Side-chain choices in a minibinder for a Ureaplasma methyltransferase

The target is a putative tRNA/rRNA methyltransferase from Ureaplasma, possibly a single domain of it. The site spans a β-strand and neighboring helices and loops, with nonpolar side chains set among lysines and glutamates.

Target sequence: MAKTVVLYARICPQESIHTKHLFQSFQKHTDFECVFIDASKPFDVAKEQEYILGFDNIILLFTMNWYNIPWSLSRYFAEVWRTFPFSLENKNVYKVVTTGSNKEHYSKTGEKATGWLPTEFLNNVNGMLKKLRANQKEEFFYHNCVEVNEQKLQAFSDQVITFFKDVK

Starting binder, 72 residues: GLLSFVEKLKPMNQKQKEAEVEAYIDYFDDRLWEKLADIRDEGKISEKEAEELYNKISKEFEEKMNKILKSL

Folding the sequences together gives this model.
């Protein structure tokens, strides 16, 4: 049976209501390891690398703020995943991502469009994953966190949990 | 699949149905682009073709799901 870890990174200083809900949903409804990335101090790189290599599936759970990944996640990648030798060969990496702006901003065309799909704001992360030889798997985007829609958040959460329960 | 998703909706109230459909459309769109991007990366279609197919198929799926929602 595949082992799965959820790595939760939050934006700072704001509380991440939606991403926290998703983290709690993984904690409540799965047997996955659920870990908050605490980037307030330097990482023990060897221990962090040994820990993460014990899993088959890695779920990056985070909020994009102003079209960027959280500073904490960036630090984790730069200190833990960039210290060689290190490889994610044969590891599956998934993303569950929340955004403040609504979906229309994440399109190629349209009055409010930025010109980029949601995954394209993560091209730098995907480049890193390719260098680490990870299997890049499904990405899930929840948009419009500036507006709280509890029913949509629950529906999205249920979809994500259902998807990952089918991952072996 | 789609049929099991539709059956899931039937006992829900209208607000719940709308939320579920919206989330399902977003799920479909994320999976759709992943497939089209793979086809592009294999060299079988251009970036422009992938974008055009994405917009067309996404719009058609949204229209289909909204029609189903109205029928329930």
């Amino acid at each position: 049976m595949a082992k799965t870890v959820v790595l939760y990174a939050r934006i700072c200083p704001q509380e991440s209501i939606h991403t926290k809900h998703l983290f709690q949903s993984f904690q409540k409804h799965t047997d996955f390891e659920c870990v908050f990335i605490d980037a307030s101090k330097p990482f023990d790189v060897a221990k962090e690398q040994e820990y993460i290599l014990g899993f088959d599936n890695i779920i990056l759970l985070f909020t994009m703020n102003w079209y960027n990944i959280p500073w904490s996640l960036s630090r984790y990648f730069a200190e833990v995943w960039r210290t060689f030798p290190f490889s994610l060969e044969n590891k599956n990496v998934y993303k569950v991502v929340t955004t403040g702006s609504n979906k229309e901003h994440y399109s190629k065309t349209g009055e409010k469009a930025t010109g980029w799909l949601p995954t394209e704001f993560l091209n730098n992360v995907n480049g890193m994953l390719k260098k680490l030889r990870a299997n890049q798997k499904e990405e899930f985007f929840y948009h419009n966190c500036v507006e709280v829609n509890e029913q949509k958040l629950q529906a999205f959460s249920d979809q994500v949990i259902t998807f990952f329960k089918d991952v072996k | 699949g789609l049929l099991s998703f539709v059956e899931k909706l039937k006992p829900m109230n209208q607000k719940q149905k709308e939320a579920e459909v919206e989330a399902y459309i977003d799920y479909f769109d994320d999976r759709l682009w992943e497939k089209l991007a793979d086809i592009r990366d294999e060299g079988k279609i251009s970036e422009k073709e992938a974008e055009e197919l994405y917009n067309k198929i996404s719009k058609e799926f949204e229209e289909k799901m909204n029609k189903i929602l109205k029928s329930l």

The binder's second helix runs past the target's helical residues Q151, K152 and A155, then along the strand from E139 to F141. Its third helix lies by target K108 and L117. All structures and outcomes here come from model predictions, not experiments. Each variant is built on and compared with the reference, the best design so far, and substitutions always refer to the binder.

1. The prediction for E20N is that binding goes up. In helix 2, the glutamate rests against target A155, close to the negative charge of target D158. Asparagine only grazes A155 and Q159, so the gain probably comes from relieving repulsion. This variant becomes the reference.

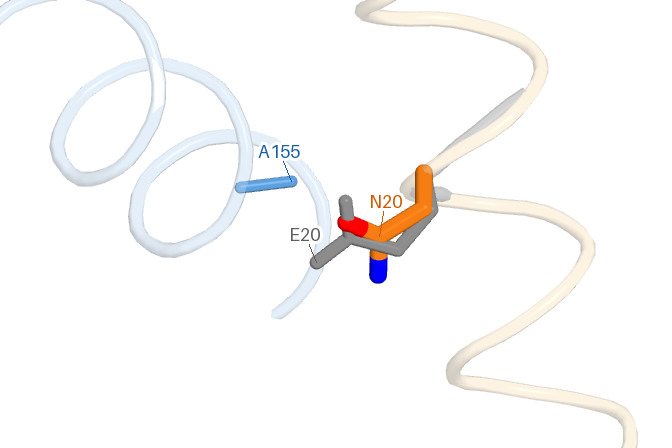
E20N beside target A155, with the old side chain in gray, the new one in orange and the target in blue. Dashes in these pictures mark polar contacts in a single prediction; the text follows the consensus of the predictions, so the two can differ.

2. Our calculations indicate that R31S strongly disfavors complex formation. This helix 2 arginine lies against target E138 and F140 and hydrogen-bonds to the backbone of E139. Serine is probably too short to do the same, though the model cannot place this variant reliably.

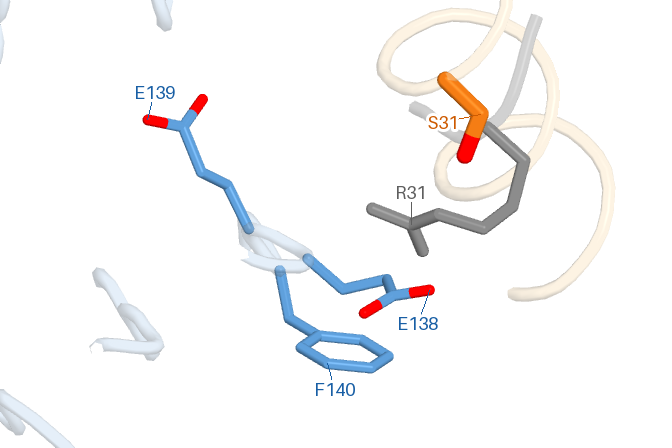
R31S with target E138, E139 and F140.

3. Relative to the reference, D29E makes the predicted interaction weaker. Either acid at this helix 2 position forms a salt bridge with target K103, but only aspartate also nestles against it. The extra methylene may spoil that fit, despite a new hydrogen bond from the backbone of binder A23 to target Q159.

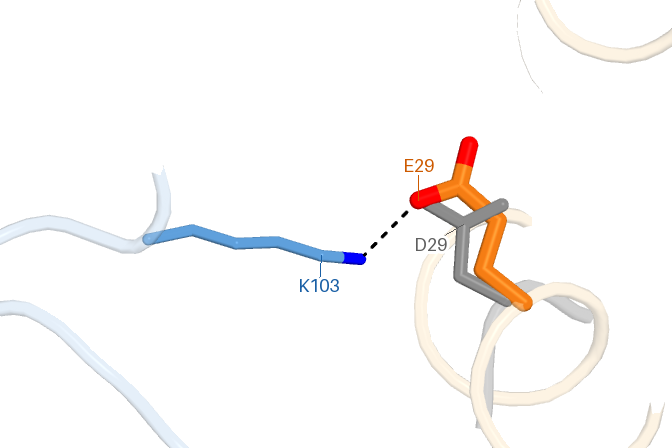
D29E next to target K103.

4. For W33N, the computed call is that binding goes down. The helix 2 tryptophan leans on target L117, which the small, polar asparagine hardly reaches. Binder Y54 also loses L117, and binder E51 loses its salt bridge to target K108, suggesting that the large ring helps seat helix 3.

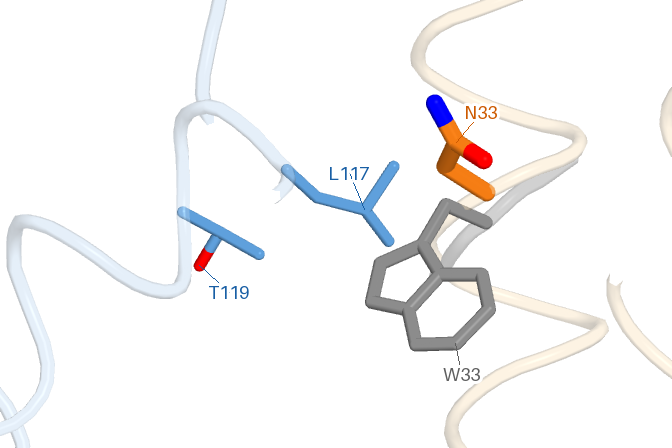
W33N with target L117 and T119.

5. The calculations indicate that D30T strongly disfavors the complex. In helix 2, threonine trades aspartate's hydrogen bond to the target F141 backbone for simple packing. Binder D26 also loses its salt bridge to target K152, while binder D29 and R31 lose packing against K103 and F140, respectively. In this background, the wider loosening may account for much of the cost.

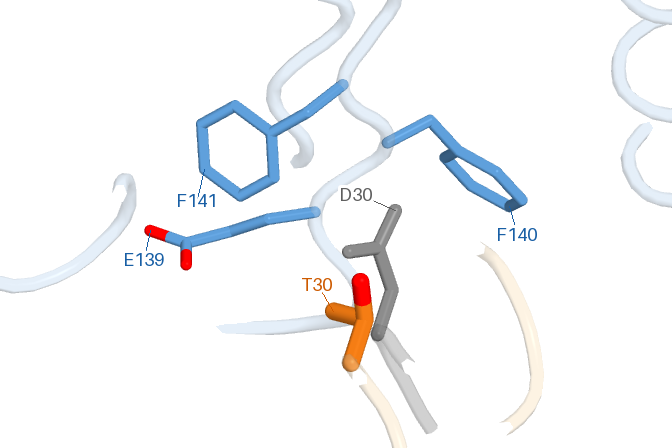
D30T beside target E139, F140 and F141.

6. Compared with the reference, E47Y weakens the modelled interaction. This helix 3 glutamate sits near the like charge of target E120, whereas tyrosine hydrogen-bonds to both E120 and K108. That looks like a good trade, and the contacts do not explain the result.

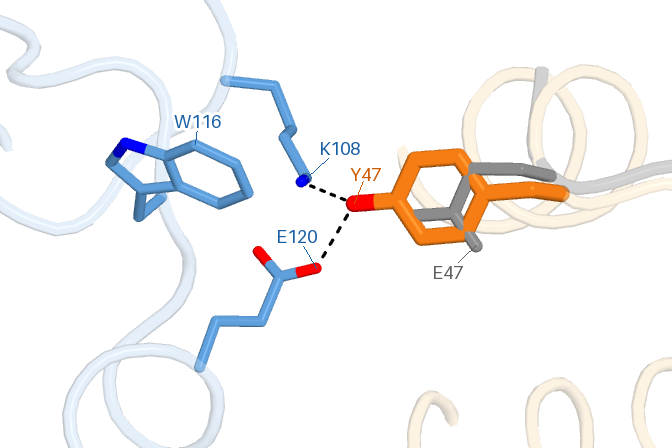
E47Y among target K108, W116 and E120.

7. The prediction for A19H is that binding falls sharply. The helix 2 alanine tucks against target Q151 and K152, and with histidine the model finds no dependable arrangement of the complex. A ring probably needs more room than these closely spaced helices allow.

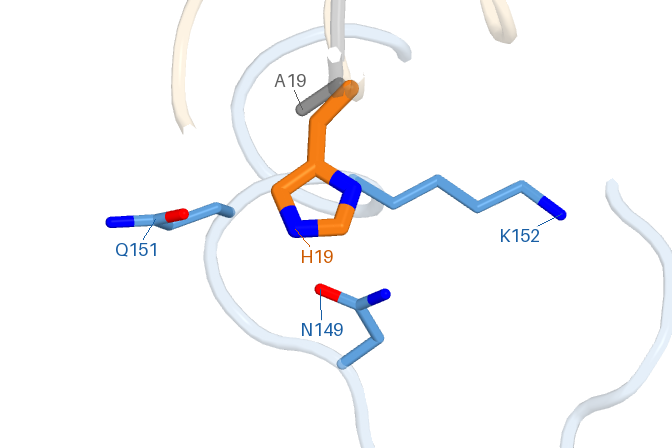
A19H with target N149, Q151 and K152.

8. Our calculations indicate that A23V favors complex formation. Alanine at this helix 2 position touches only target A155, while valine also reaches F156 and Q159. Filling that space with a compact nonpolar group apparently outweighs the loss of binder D26's salt bridge to K152 and binder R31's contact with F140. The reference is now E20N/A23V.

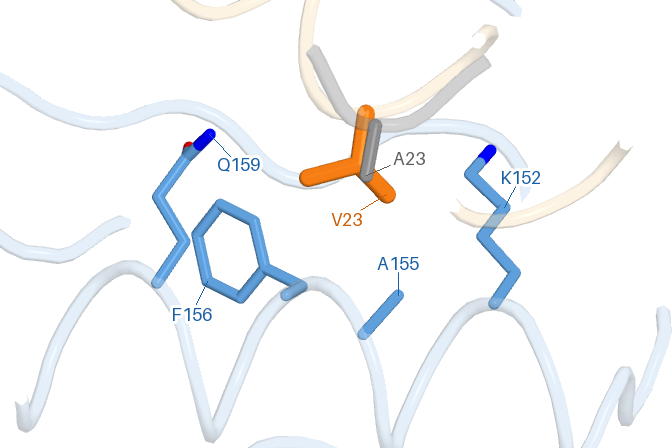
A23V facing target K152, A155, F156 and Q159.

9. Relative to this reference, V23N makes the predicted interaction weaker. Asparagine keeps contact with target A155 and F156 and hydrogen-bonds to Q159. That bond may not repay the cost of stripping water from an amide beside nonpolar residues.

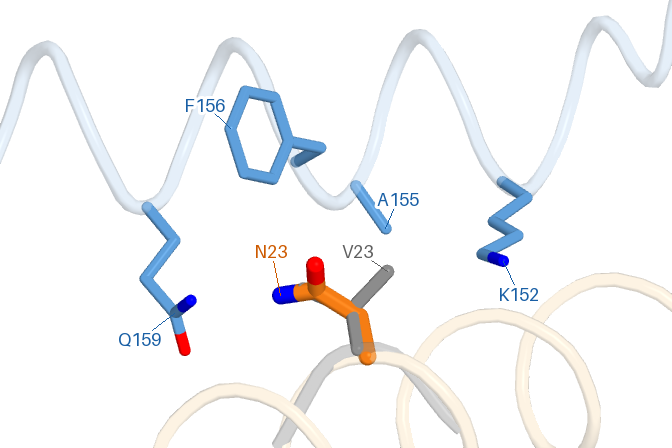
V23N facing target K152, A155, F156 and Q159.

10. For E34F, predicted binding is down. Although it sits near the acidic E138 and E139 of the target, this helix 2 glutamate hydrogen-bonds to the E139 backbone. Phenylalanine finds no lasting contact, and binder D30 loses its bond to target F141. Backbone bonding seems to matter more here than charge repulsion.

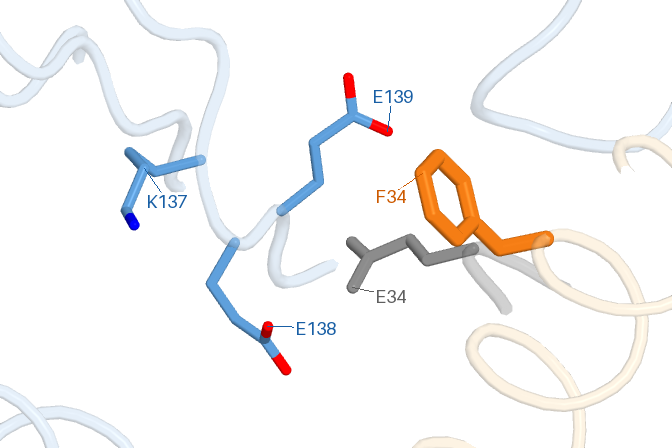
E34F near target K137, E138 and E139.

11. By our calculations, E22W disfavors the complex. Both side chains reach from helix 2 to lie against target K152, but only glutamate forms a salt bridge with it. A broad aromatic surface appears to be a poor replacement for that charge pairing.

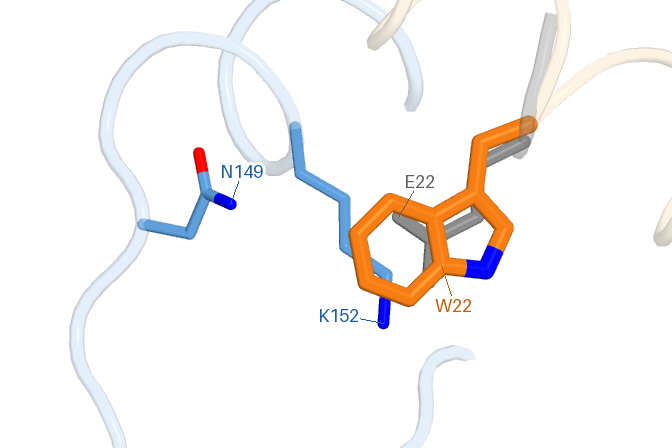
E22W with target N149 and K152.

12. Against the reference, V23Y makes the modelled interaction far weaker. Valine fits among target A155, F156 and Q159, whereas the tyrosine variant has no trustworthy placement. The likely problem is a side chain too large for the space.

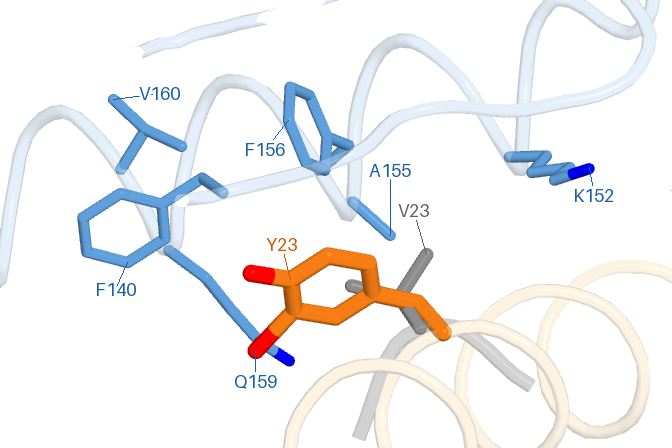
V23Y with surrounding target residues, including F140, A155, F156 and Q159.

13. The computed call for V23H is a steep drop in binding. Again the model cannot settle on a bound structure, so there are no new contacts to compare with valine's. Histidine is both bulkier and more polar, and may combine the drawbacks of tyrosine and asparagine.

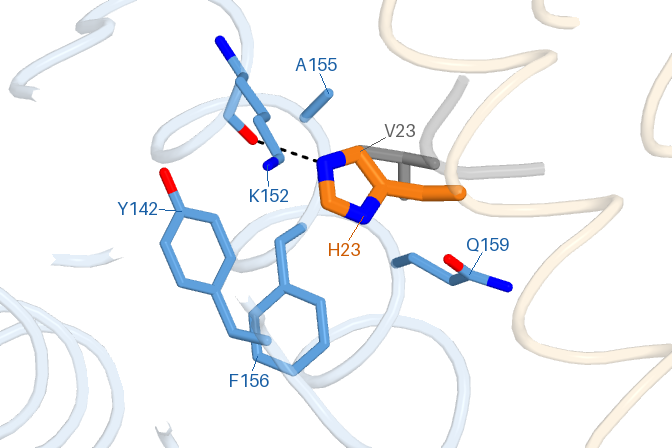
V23H with target Y142, K152, A155, F156 and Q159.

14. Our calculations indicate that Y27I favors complex formation. The helix 2 tyrosine touches target F140 and Q159. Isoleucine keeps only F140, and binder N20 now hydrogen-bonds to Q159 through its backbone and side chain. The smaller residue plausibly frees Q159 for this pairing. The reference becomes E20N/A23V/Y27I.

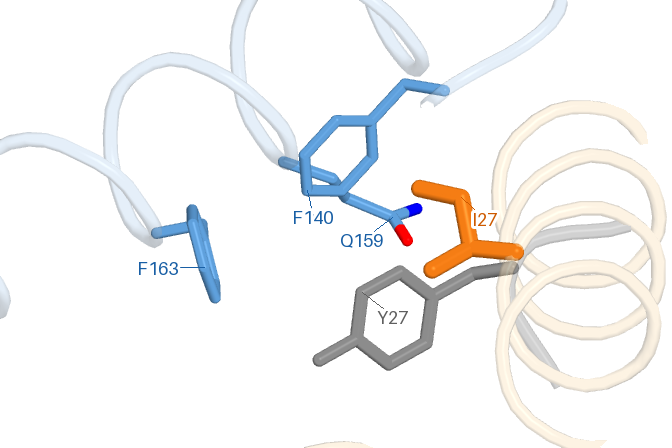
Y27I beside target F140, Q159 and F163.

15. Relative to that reference, E34I makes the predicted interaction much weaker. Isoleucine touches target E139, but its side chain cannot take over glutamate's hydrogen bond to the backbone. Binder R31 loses its own bond to E139 too, and binder D29 no longer nestles against target K103. These knock-on losses may explain the size of the drop.

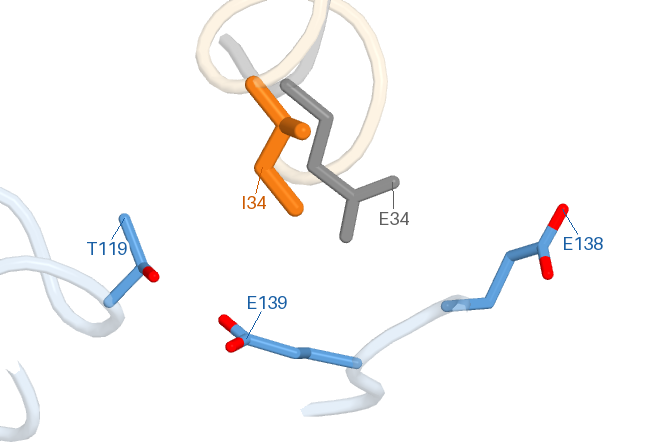
E34I near target T119, E138 and E139.

16. For V6I, predicted binding is essentially flat. Neither residue at this helix 1 position keeps up any contact with the target, so an added methylene presumably has little to act on. The reference retains valine.

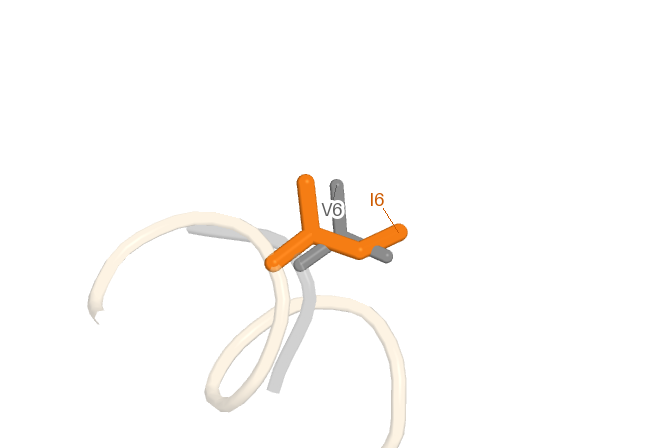
V6I, with no target residue near enough to show.

17. The calculations indicate that D30T, made on the current reference, is about neutral toward complex formation. The hydrogen bond to target F141 again disappears, as does binder D29's packing against K103, but threonine now touches E139 as well as F141. The D26 and R31 contacts lost in variant 5 are already absent from this binder, which may leave less to lose. Aspartate stays.

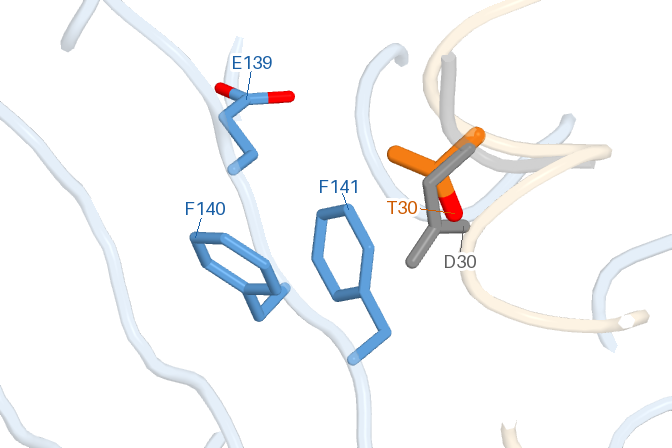
D30T alongside target E139, F140 and F141.

18. Compared with the reference, W33R weakens the modelled interaction. Arginine keeps contact with target L117 and hydrogen-bonds to the Y106 backbone, and new contacts appear elsewhere, including from binder helix 1. However, binder D30 loses its bond to target F141, and binder E22 and D26 lose packing against K152 and K103, respectively. The binder may be shifting into a poorer overall fit.

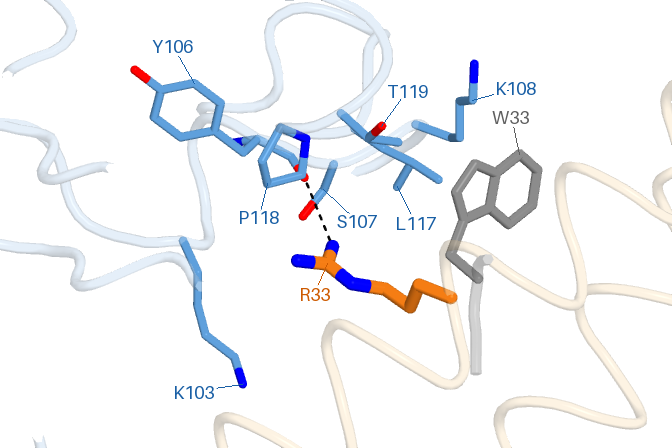
W33R with nearby target residues, including K103, Y106 and L117.

19. The prediction for E34K is that binding goes down. Lysine removes the like-charge pairing and touches target T119 and E139, while binder R31 gains a salt bridge to E138. Yet binder positions 34 and 30 lose their hydrogen bonds to the target strand, and packing around target K103 thins. Complementary charge apparently cannot make up the difference.

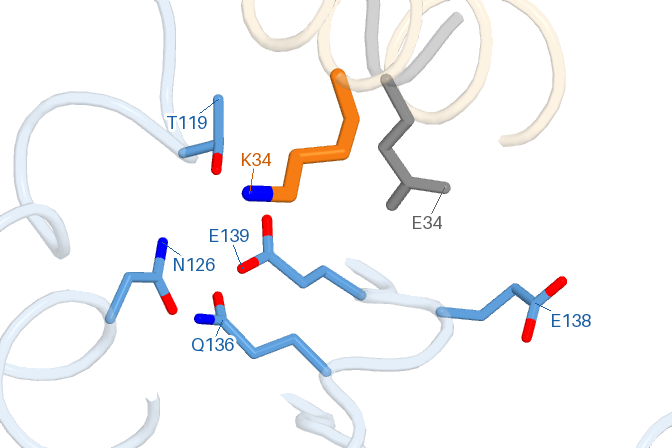
E34K with target T119, N126, Q136, E138 and E139.

The best design overall is E20N/A23V/Y27I. It is predicted to bind far better than the start, and its interface is modelled with confidence.

Final sequence: GLLSFVEKLKPMNQKQKEANVEVYIDIFDDRLWEKLADIRDEGKISEKEAEELYNKISKEFEEKMNKILKSL

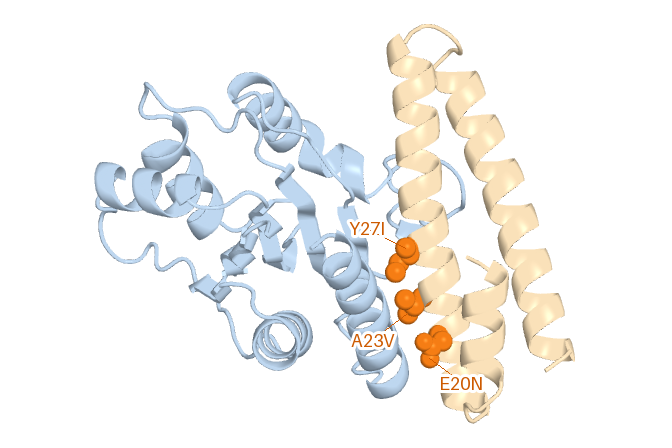
The final complex, with the target in pale blue, the binder in pale orange and the side chains of N20, V23 and I27 as orange spheres.

The predictions favor a binder whose second helix carries most of the interface, with compact side chains facing the target helix from Q151 to Q159. That means alanine at binder position 19, a neutral amide at 20 near target D158, valine at 23 against A155 and F156, and isoleucine at 27 against the strand's F140. Rings at 19 or 23 fare very poorly, and a polar amide at 23 also falls short.

Along the target strand, the models favor side chains that hydrogen-bond to its backbone, especially binder R31 and E34. Aromatic, aliphatic and positive replacements for E34 all do worse, despite its acidic neighbors. Binder D30 is the safer choice at its position, since tolerance for threonine depends on the rest of the sequence.

Around this core, the predictions favor keeping binder E22 paired with target K152, the short acid D29 with K103, and the large ring of W33 on L117. In helix 3, glutamate is preferred over tyrosine at 47. Avoid judging a substitution by its new contacts alone, because several variants add a hydrogen bond and still lose predicted affinity.